Nanobody replacements against a Nitrososphaerota 5'-deoxynucleotidase

The nanobody covers a mostly helical surface of the 5'-deoxynucleotidase from Nitrososphaerota, where leucines and alanines lie among charged side chains. All structures and effects here are a model's predictions, plausible but unchecked by experiment.

Target: MTLNSFRGGVRSLKEALAKFYEAILGLKRLRRAGWLRYGVREPESVAAHSYAVALLSILLADLRGLDVAEVARMALIHDLPEAVIGDLTPEQKRREVKRVSEKELEAIADLAKSLPEKAASRYLQAWRSYAEGLSSAARLVRDVDKLEMGLQAIHYIRSGSRSAIDIYKSALKQIKDPELKRILESLGKDLA

Starting nanobody: EVQLVESGGGLVQAGGSLRLFCAASGFTFSSYPMAWLRQAPGKRREWVALIVTEKIPDYADSVKDRFTISRDNAKNTVSLQMNSLKPEDTAIYFCARLGLRVGILWGQGTQVTVSS

The predicted pose of the binder on its target:
């Protein structure tokens, strides 16, 4: 083995970790700005949201016999594009659906370029599966994303942000899994 | 001077094959992920295939196992081999350079028509 091949591998990993950590740091700093219009002064970060989605998804995957590694990877990376393109208002997302989708593809492709090939392929696959929403794991993570939004809304309402009830109702409408929908409905029963 | 030029589109019978080419000029080709997207009449533009490096392709589920994306960094080209074509694959196909900080560069598109 040559020293150059070993140095190339170490240098490539260092660059990959630095780039990946910048995306992580972006998620830690980016606020879930959609809460601001509902009177939430210090909304959670996107990273806090992603953590909660991942932990809830892992729990449900354990209970339902789904692949925990697949679910965890998908849940932790589902909002990584937001670290790069930033958070858009719901109105901007609706008006620019096509452009938002293309920017997300661009962001995940840029991140994948900085990763070793095996990891890049796995993360692209996880993001694609989440975006398409067709597998059992992807359907679970997408529904848990809405469940977390609804649970967070309950917390904000109880802390004084009464107009966040609209987000709770929106989350309830978007959840497709009947069990999760019933749970969110039950937990929010006394918010009116 | 920075541009993408697609070619290889045309009319093909269902079950047939077609190969699209995209020639890039005016930028450092190897520095950018490249993609093919398509737009059928009255539909939103959708991604079809992505290639980050020569060894890192990815595909939409609707074309997986039928389409193969590749790139030649020495020739500054991206190609899309399309096999087992279906009428649903009828669309204008766009080559795209994905540039996070400089924006997406689009080609003009090439028409693919799959007859039954």
């Amino acid at each position: 083995m040559t020293l150059n091949s070993f140095r190339g591998g170490v240098r490539s990993l260092k660059e990959a970790l630095a780039k990946f950590y910048e995306a992580i740091l972006g998620l830690k700093r980016l606020r879930r700005a959609g809460w601001l219009r509902y009177g939430v002064r210090e909304p959670e970060s996107v990273a806090a949201h992603s953590y909660a989605v991942a932990l809830l998804s892992i729990l449900l995957a354990d209970l339902r016999g789904l692949d925990v590694a697949e679910v965890a990877r998908m849940a932790l990376i589902h909002d990584l594009p937001e670290a790069v393109i930033g958070d858009l208002t719901p109105e901007q997302k609706r008006r620019e659906v096509k452009r938002v989708s293309e920017k997300e593809l661009e962001a995940i492709a840029d991140l994948a370029k900085s990763l070793p090939e095996k990891a890049a392929s796995r993360y692209l696959q996880a993001w694609r599966s989440y975006a398409e929403g067709l597998s059992s794991a992807a359907r679970l993570v997408r529904d848990v994303d809405k469940l977390e939004m609804g649970l967070q809304a309950i917390h904000y309402i109880r802390s004084g942000s009464r107009s966040a009830i609209d987000i709770y109702k929106s989350a309830l409408k978007q959840i497709k899994d009947p069990e999760l929908k019933r749970i969110l409905e039950s937990l929010g029963k006394d918010l009116a | 001077e920075v541009q993408l030029v697609e070619s290889g589109g045309g009319l093909v019978q269902a079950g047939g094959s077609l190969r699209l080419f995209c020639a890039a000029s005016g930028f450092t080709f190897s520095s950018y992920p490249m993609a093919w997207l398509r737009q059928a009449p009255g539909k939103r533009r959708e991604w079809v295939a992505l290639i980050v490096t020569e060894k890192i392709p990815d595909y939409a589920d609707s074309v997986k196992d039928r389409f193969t994306i590749s790139r030649d960094n020495a020739k500054n080209t991206v190609s899309l081999q399309m096999n087992s074509l279906k009428p649903e694959d009828t669309a204008i196909y766009f080559c795209a350079r994905l540039g996070l900080r400089v924006g997406i560069l689009w080609g003009q598109g090439t028409q693919v028509t799959v007859s039954s």

Numbering runs sequentially along each chain and follows no antibody scheme. Each design is made from the best design so far and compared with it.

G103S replaces a CDR3 glycine that only grazes target Glu106. Given this replacement, the model expects greatly diminished binding. No reliable pose emerges, and so faint a contact does not explain why; the loop may need glycine's backbone freedom.

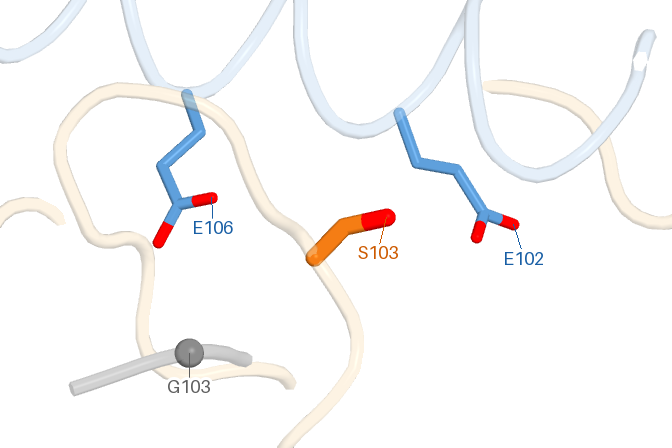
G103S laid onto the earlier pose near target Glu102 and Glu106, with the old residue gray, the new orange and the target's blue. Each close-up shows one of several predicted models, with close polar atoms joined by dashes; some don't hold up in repeat predictions, and the text doesn't count them.

F29V shrinks a CDR1 phenylalanine that has no lasting contact with the target. It is expected to weaken binding severely. The model cannot place the variant with confidence, perhaps because the ring supports CDR1 from within.

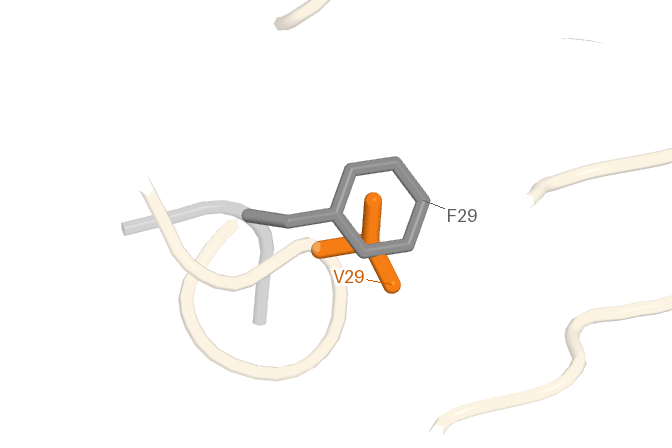
F29V, with no target residue near enough to draw.

D58Y replaces a CDR2 aspartate that rests against target Leu124 and forms a salt bridge with Arg128. Assuming the binder acquires it, the modelled complex will be far less stable. The pose becomes uncertain, and either the lost charge or the added bulk could be responsible.

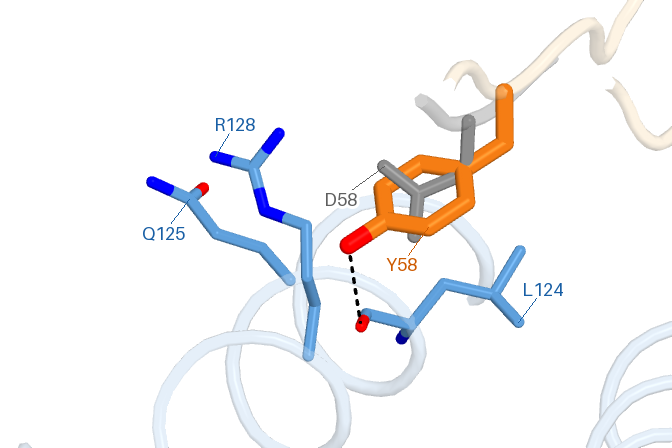
D58Y beside target Leu124, Gln125 and Arg128.

P33N changes the CDR1 proline lying against target Ala109 and Lys113. Were the binder to take it on, the predicted result would be a large loss of binding. No convincing pose remains. A polar amide probably substitutes poorly for a compact nonpolar ring that also restrains the backbone.

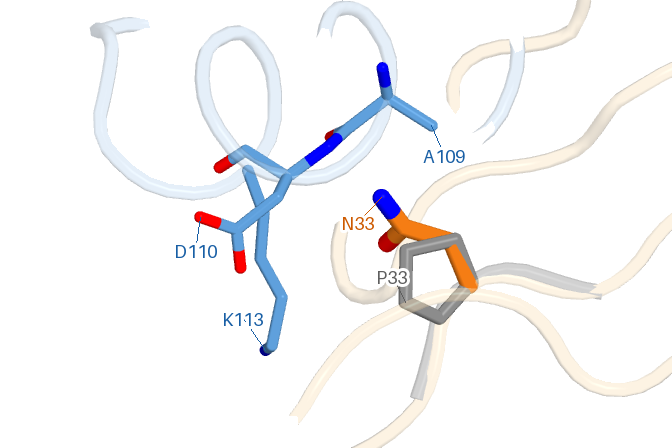
P33N laid onto the earlier pose, with target Ala109, Asp110 and Lys113.

G99F adds a ring to a CDR3 glycine whose backbone hydrogen-bonds to target Glu106. For binding, it is computed to be very harmful. The variant finds no dependable placement, suggesting that the ring crowds or reshapes the loop.

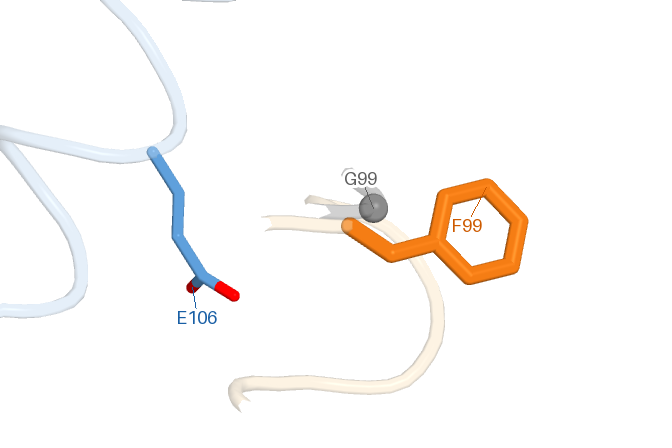
G99F beside target Glu106.

P33Y returns to the binder proline that meets target Ala109 and Lys113. It seems to diminish predicted affinity sharply, and the pose is again unresolved. Since both asparagine and tyrosine fare badly, proline's particular shape or rigidity probably matters.

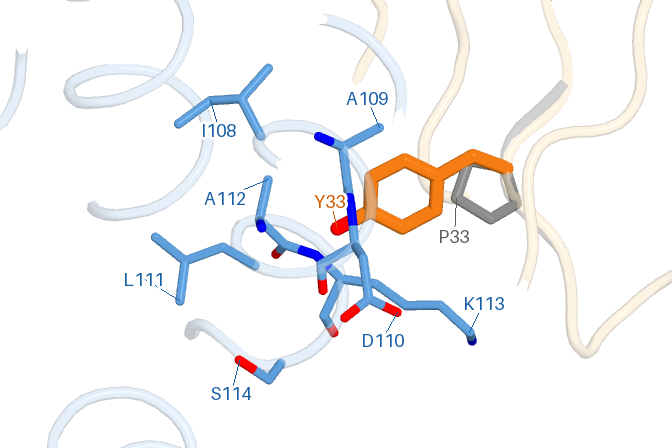
P33Y laid onto the earlier pose, along target Ile108 to Ser114.

V102E puts a charge on a CDR3 position that makes no consistent target contact. With it, the model expects essentially unaltered binding. The glutamate also stays clear of the target, which may be why it is tolerated. The starting nanobody remains the best design so far.

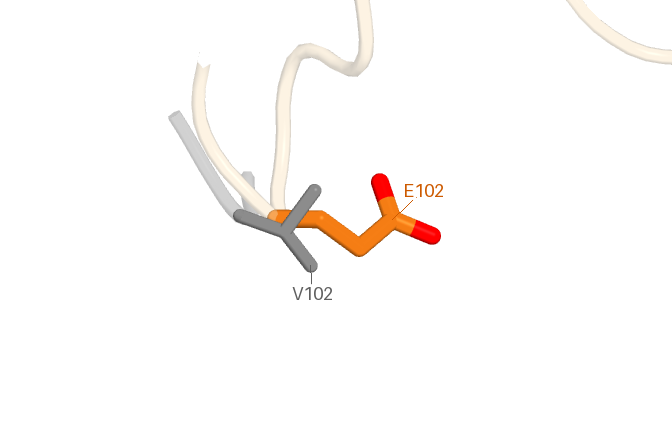
V102E, with no target residue within drawing range.

D58E lengthens the binder aspartate that touches target Leu124 and pairs with Arg128. It is expected to improve binding and is carried forward. Glutamate keeps the leucine contact and the salt bridge, and now also lies against the arginine. The extra methylene plausibly gives a closer fit while preserving the charge.

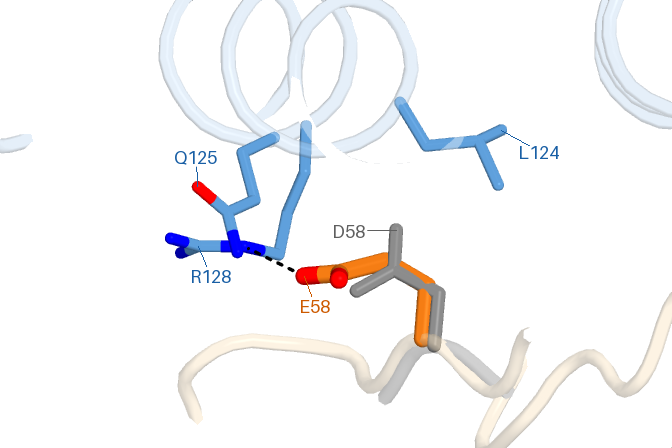
D58E beside target Leu124, Gln125 and Arg128.

E58W replaces that glutamate, which contacts target Leu124 and bridges to Arg128. With tryptophan there, the complex is predicted to be far less stable, so glutamate stays. No trustworthy pose is found. Alongside the tyrosine result, this suggests that an aromatic ring cannot stand in for the acid.

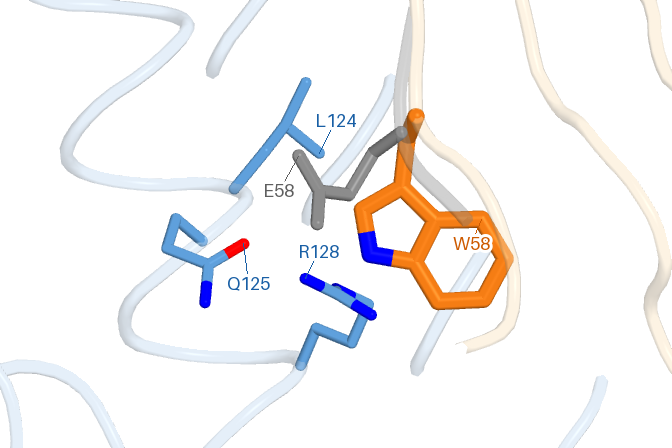
E58W beside target Leu124, Gln125 and Arg128.

L98K changes a CDR3 leucine nestled against target Leu105 and Glu106. Were the binder to adopt it, the model would anticipate a large loss of binding, and leucine is retained. The variant has no settled pose. Despite the nearby glutamate, burying a charge beside the target leucine probably costs too much.

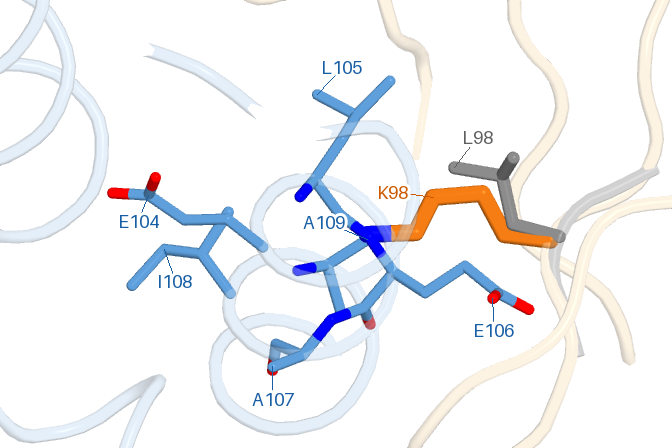
L98K laid onto the earlier pose, along target Glu104 to Ala109.

I56V trims a CDR2 isoleucine that touches target Glu117 and Ala120. For binding, it is predicted to be beneficial, and it joins D58E in the best design so far. Valine keeps those contacts, while binder Thr53 gains a hydrogen bond to target Glu117. The smaller side chain may let the loop seat better.

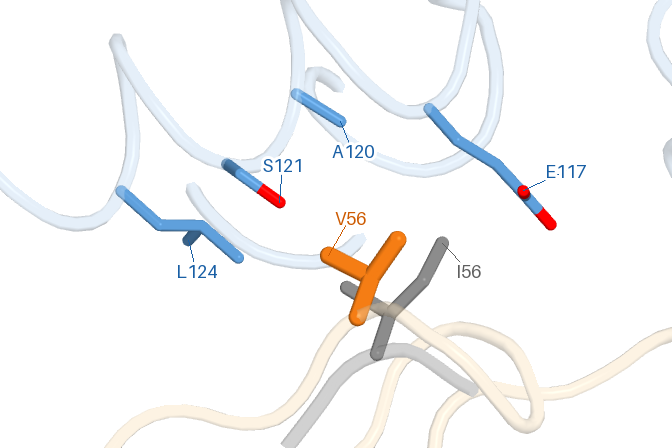
I56V near target Glu117, Ala120, Ser121 and Leu124.

I104T replaces a CDR3 isoleucine lying against target Glu102 and Glu106. It seems to leave computed affinity intact and is not kept. Threonine exchanges that packing for a hydrogen bond to target Glu106, apparently an even trade.

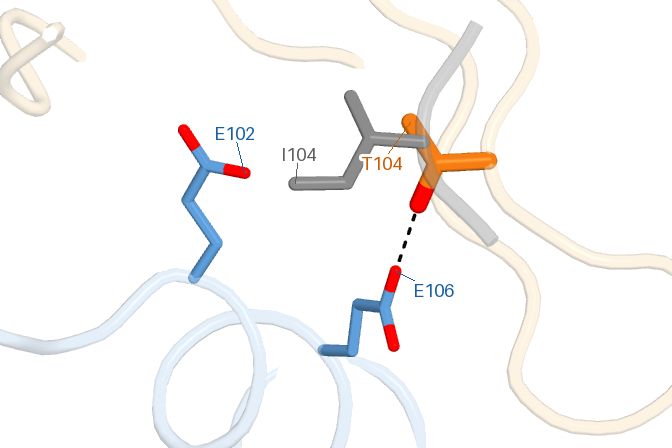
I104T beside target Glu102 and Glu106.

P57V changes a CDR2 proline with no persistent target contact. Given this replacement, the model expects improved binding, and it is carried forward. Valine does not engage the target either, but contacts shift elsewhere. A backbone hydrogen bond to target Lys113 passes from binder Ser30 to Ser31, binder Pro33 regains contact with that lysine, and binder Ile104 leaves target Glu102. Releasing proline's backbone constraint may let the binder settle differently.

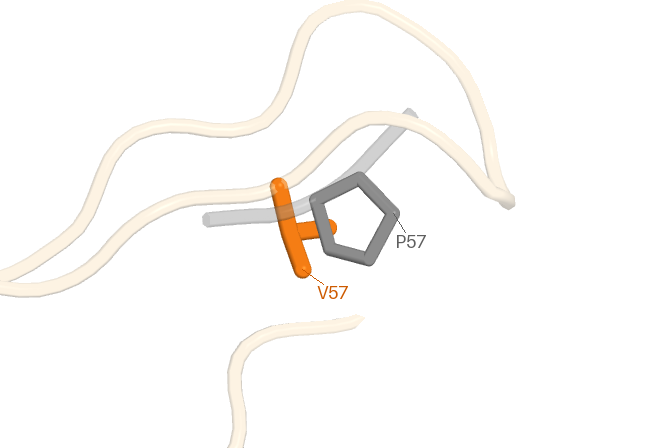
P57V, with no target residue close enough to show.

L100S shortens a CDR3 leucine that contacts target Val84, Glu106 and Asp110. It is expected to leave binding about as it is and is not adopted. Serine merely brushes target Glu106, while binder Ile104 returns to target Glu102. Either that compensates, or the leucine contributes less than its contacts suggest.

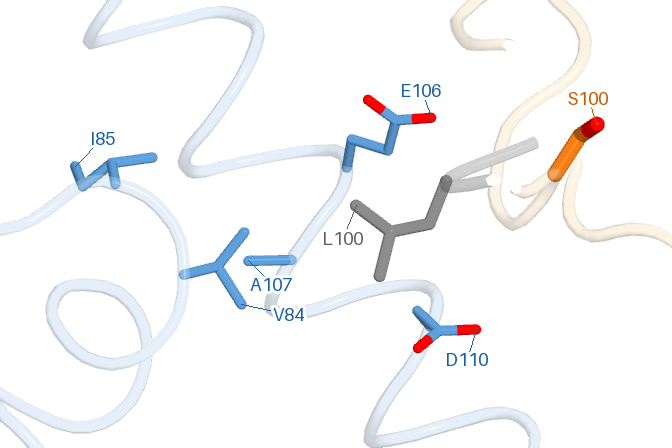
L100S near target Val84, Glu106 and Asp110.

V52L enlarges a CDR2 valine resting on target Ala112 and Lys113. Assuming the binder acquires it, the modelled complex will be less stable, so valine stays. Leucine touches target Ala109, Ala112 and Leu124 instead. Binder Ser31 loses its hydrogen bond to target Lys113, and binder Leu37 parts from target Glu102, as though the longer side chain nudges the binder out of position.

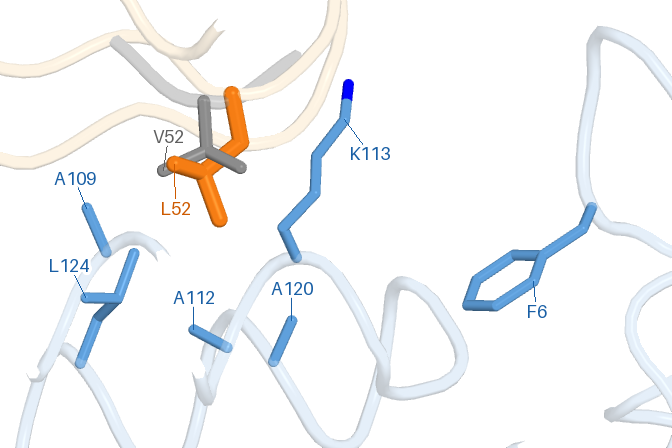
V52L among target Ala109, Ala112, Lys113 and Leu124.

L50F replaces the CDR2 leucine seated on target Leu105, Ala109 and Leu124. Were the binder to take it on, the predicted result would be a large loss of binding, so it is dropped. Phenylalanine keeps those neighbors and also reaches target Trp127. The wider contact may reflect crowding by a rigid ring.

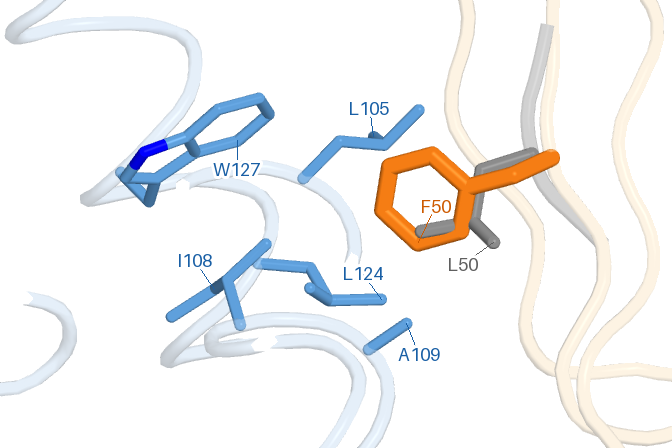
L50F among target Leu105, Ala109, Leu124 and Trp127.

L50W puts tryptophan in place of the same leucine, over target Leu105, Ala109 and Leu124. For binding, it is computed to be very harmful, and leucine remains. The binder adopts a different pose, with the ring against target Leu124, Trp127 and Arg128. Both aromatics appear too bulky for the original seat.

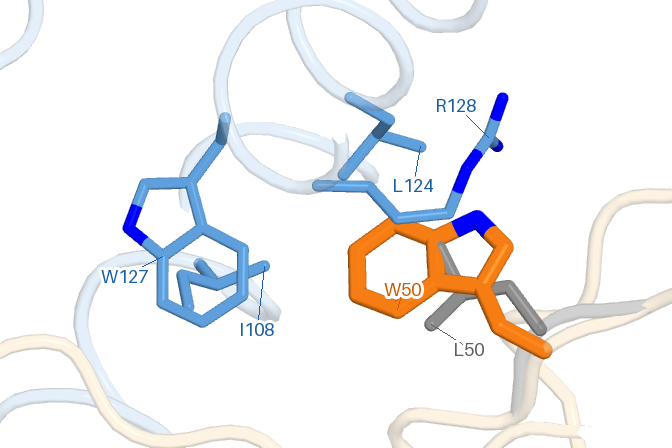
L50W with the old binder laid onto the new pose, near target Ile108, Leu124, Trp127 and Arg128.

A35I enlarges a CDR1 alanine that scarcely reaches target Leu105. It seems to diminish predicted affinity greatly and is not kept. Isoleucine now presses on that leucine, but binder Leu98 loses contact with it. Binder Leu37 also leaves target Glu102, and binder Thr53 loses its hydrogen bond to target Glu117. The added bulk probably wedges the surfaces apart.

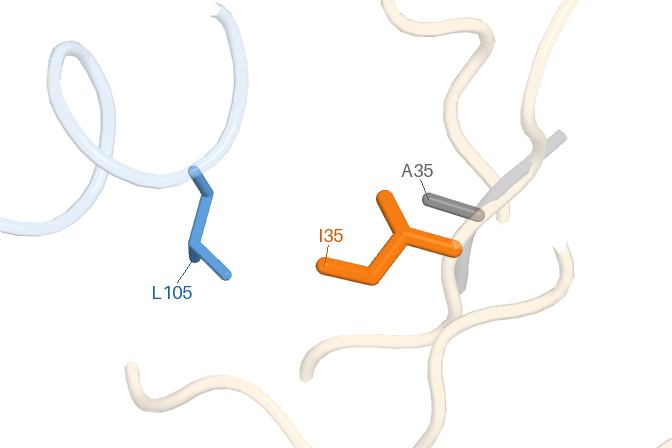
A35I beside target Leu105.

The best design overall is I56V/P57V/D58E, with all its replacements adjacent in CDR2. It is predicted to bind far better than the start, although confidence in its interface is only moderate.

Final nanobody: EVQLVESGGGLVQAGGSLRLFCAASGFTFSSYPMAWLRQAPGKRREWVALIVTEKVVEYADSVKDRFTISRDNAKNTVSLQMNSLKPEDTAIYFCARLGLRVGILWGQGTQVTVSS

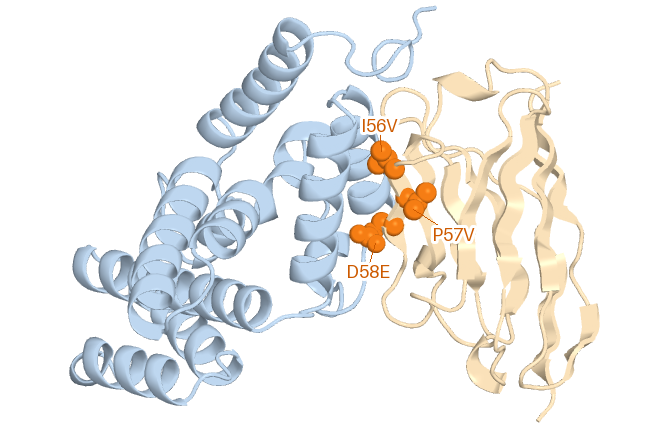
The final complex, with the target pale blue, the binder pale orange and the I56V/P57V/D58E side chains as orange spheres.

Against this target, the predictions favor modest nonpolar side chains over the helical patch formed by Leu105, Ala109, Ala112 and Leu124. On the binder, that means leucines at 50 and 98, valine at 52, proline at 33 and alanine at 35. Binder position 58 does best with an acid facing target Arg128, preferably glutamate, and valines at 56 and 57 seem to help indirectly. Binder framework residues Leu37, Arg45 and Trp106 meet target Glu102, and binder Trp47 covers target Leu105 and Trp127, but their importance is untested.

The predictions disfavor extra bulk at binder positions 35, 50 and 52, aromatics at 58 and lysine at 98. They also argue for keeping binder Phe29, Pro33, Gly99 and Gly103, which may maintain loop shape. Binder positions 100, 102 and 104 each accept the polar replacement tried, without gain. In this model, a side chain that fits its space and preserves its neighbors' contacts does better than one that simply touches more of the target.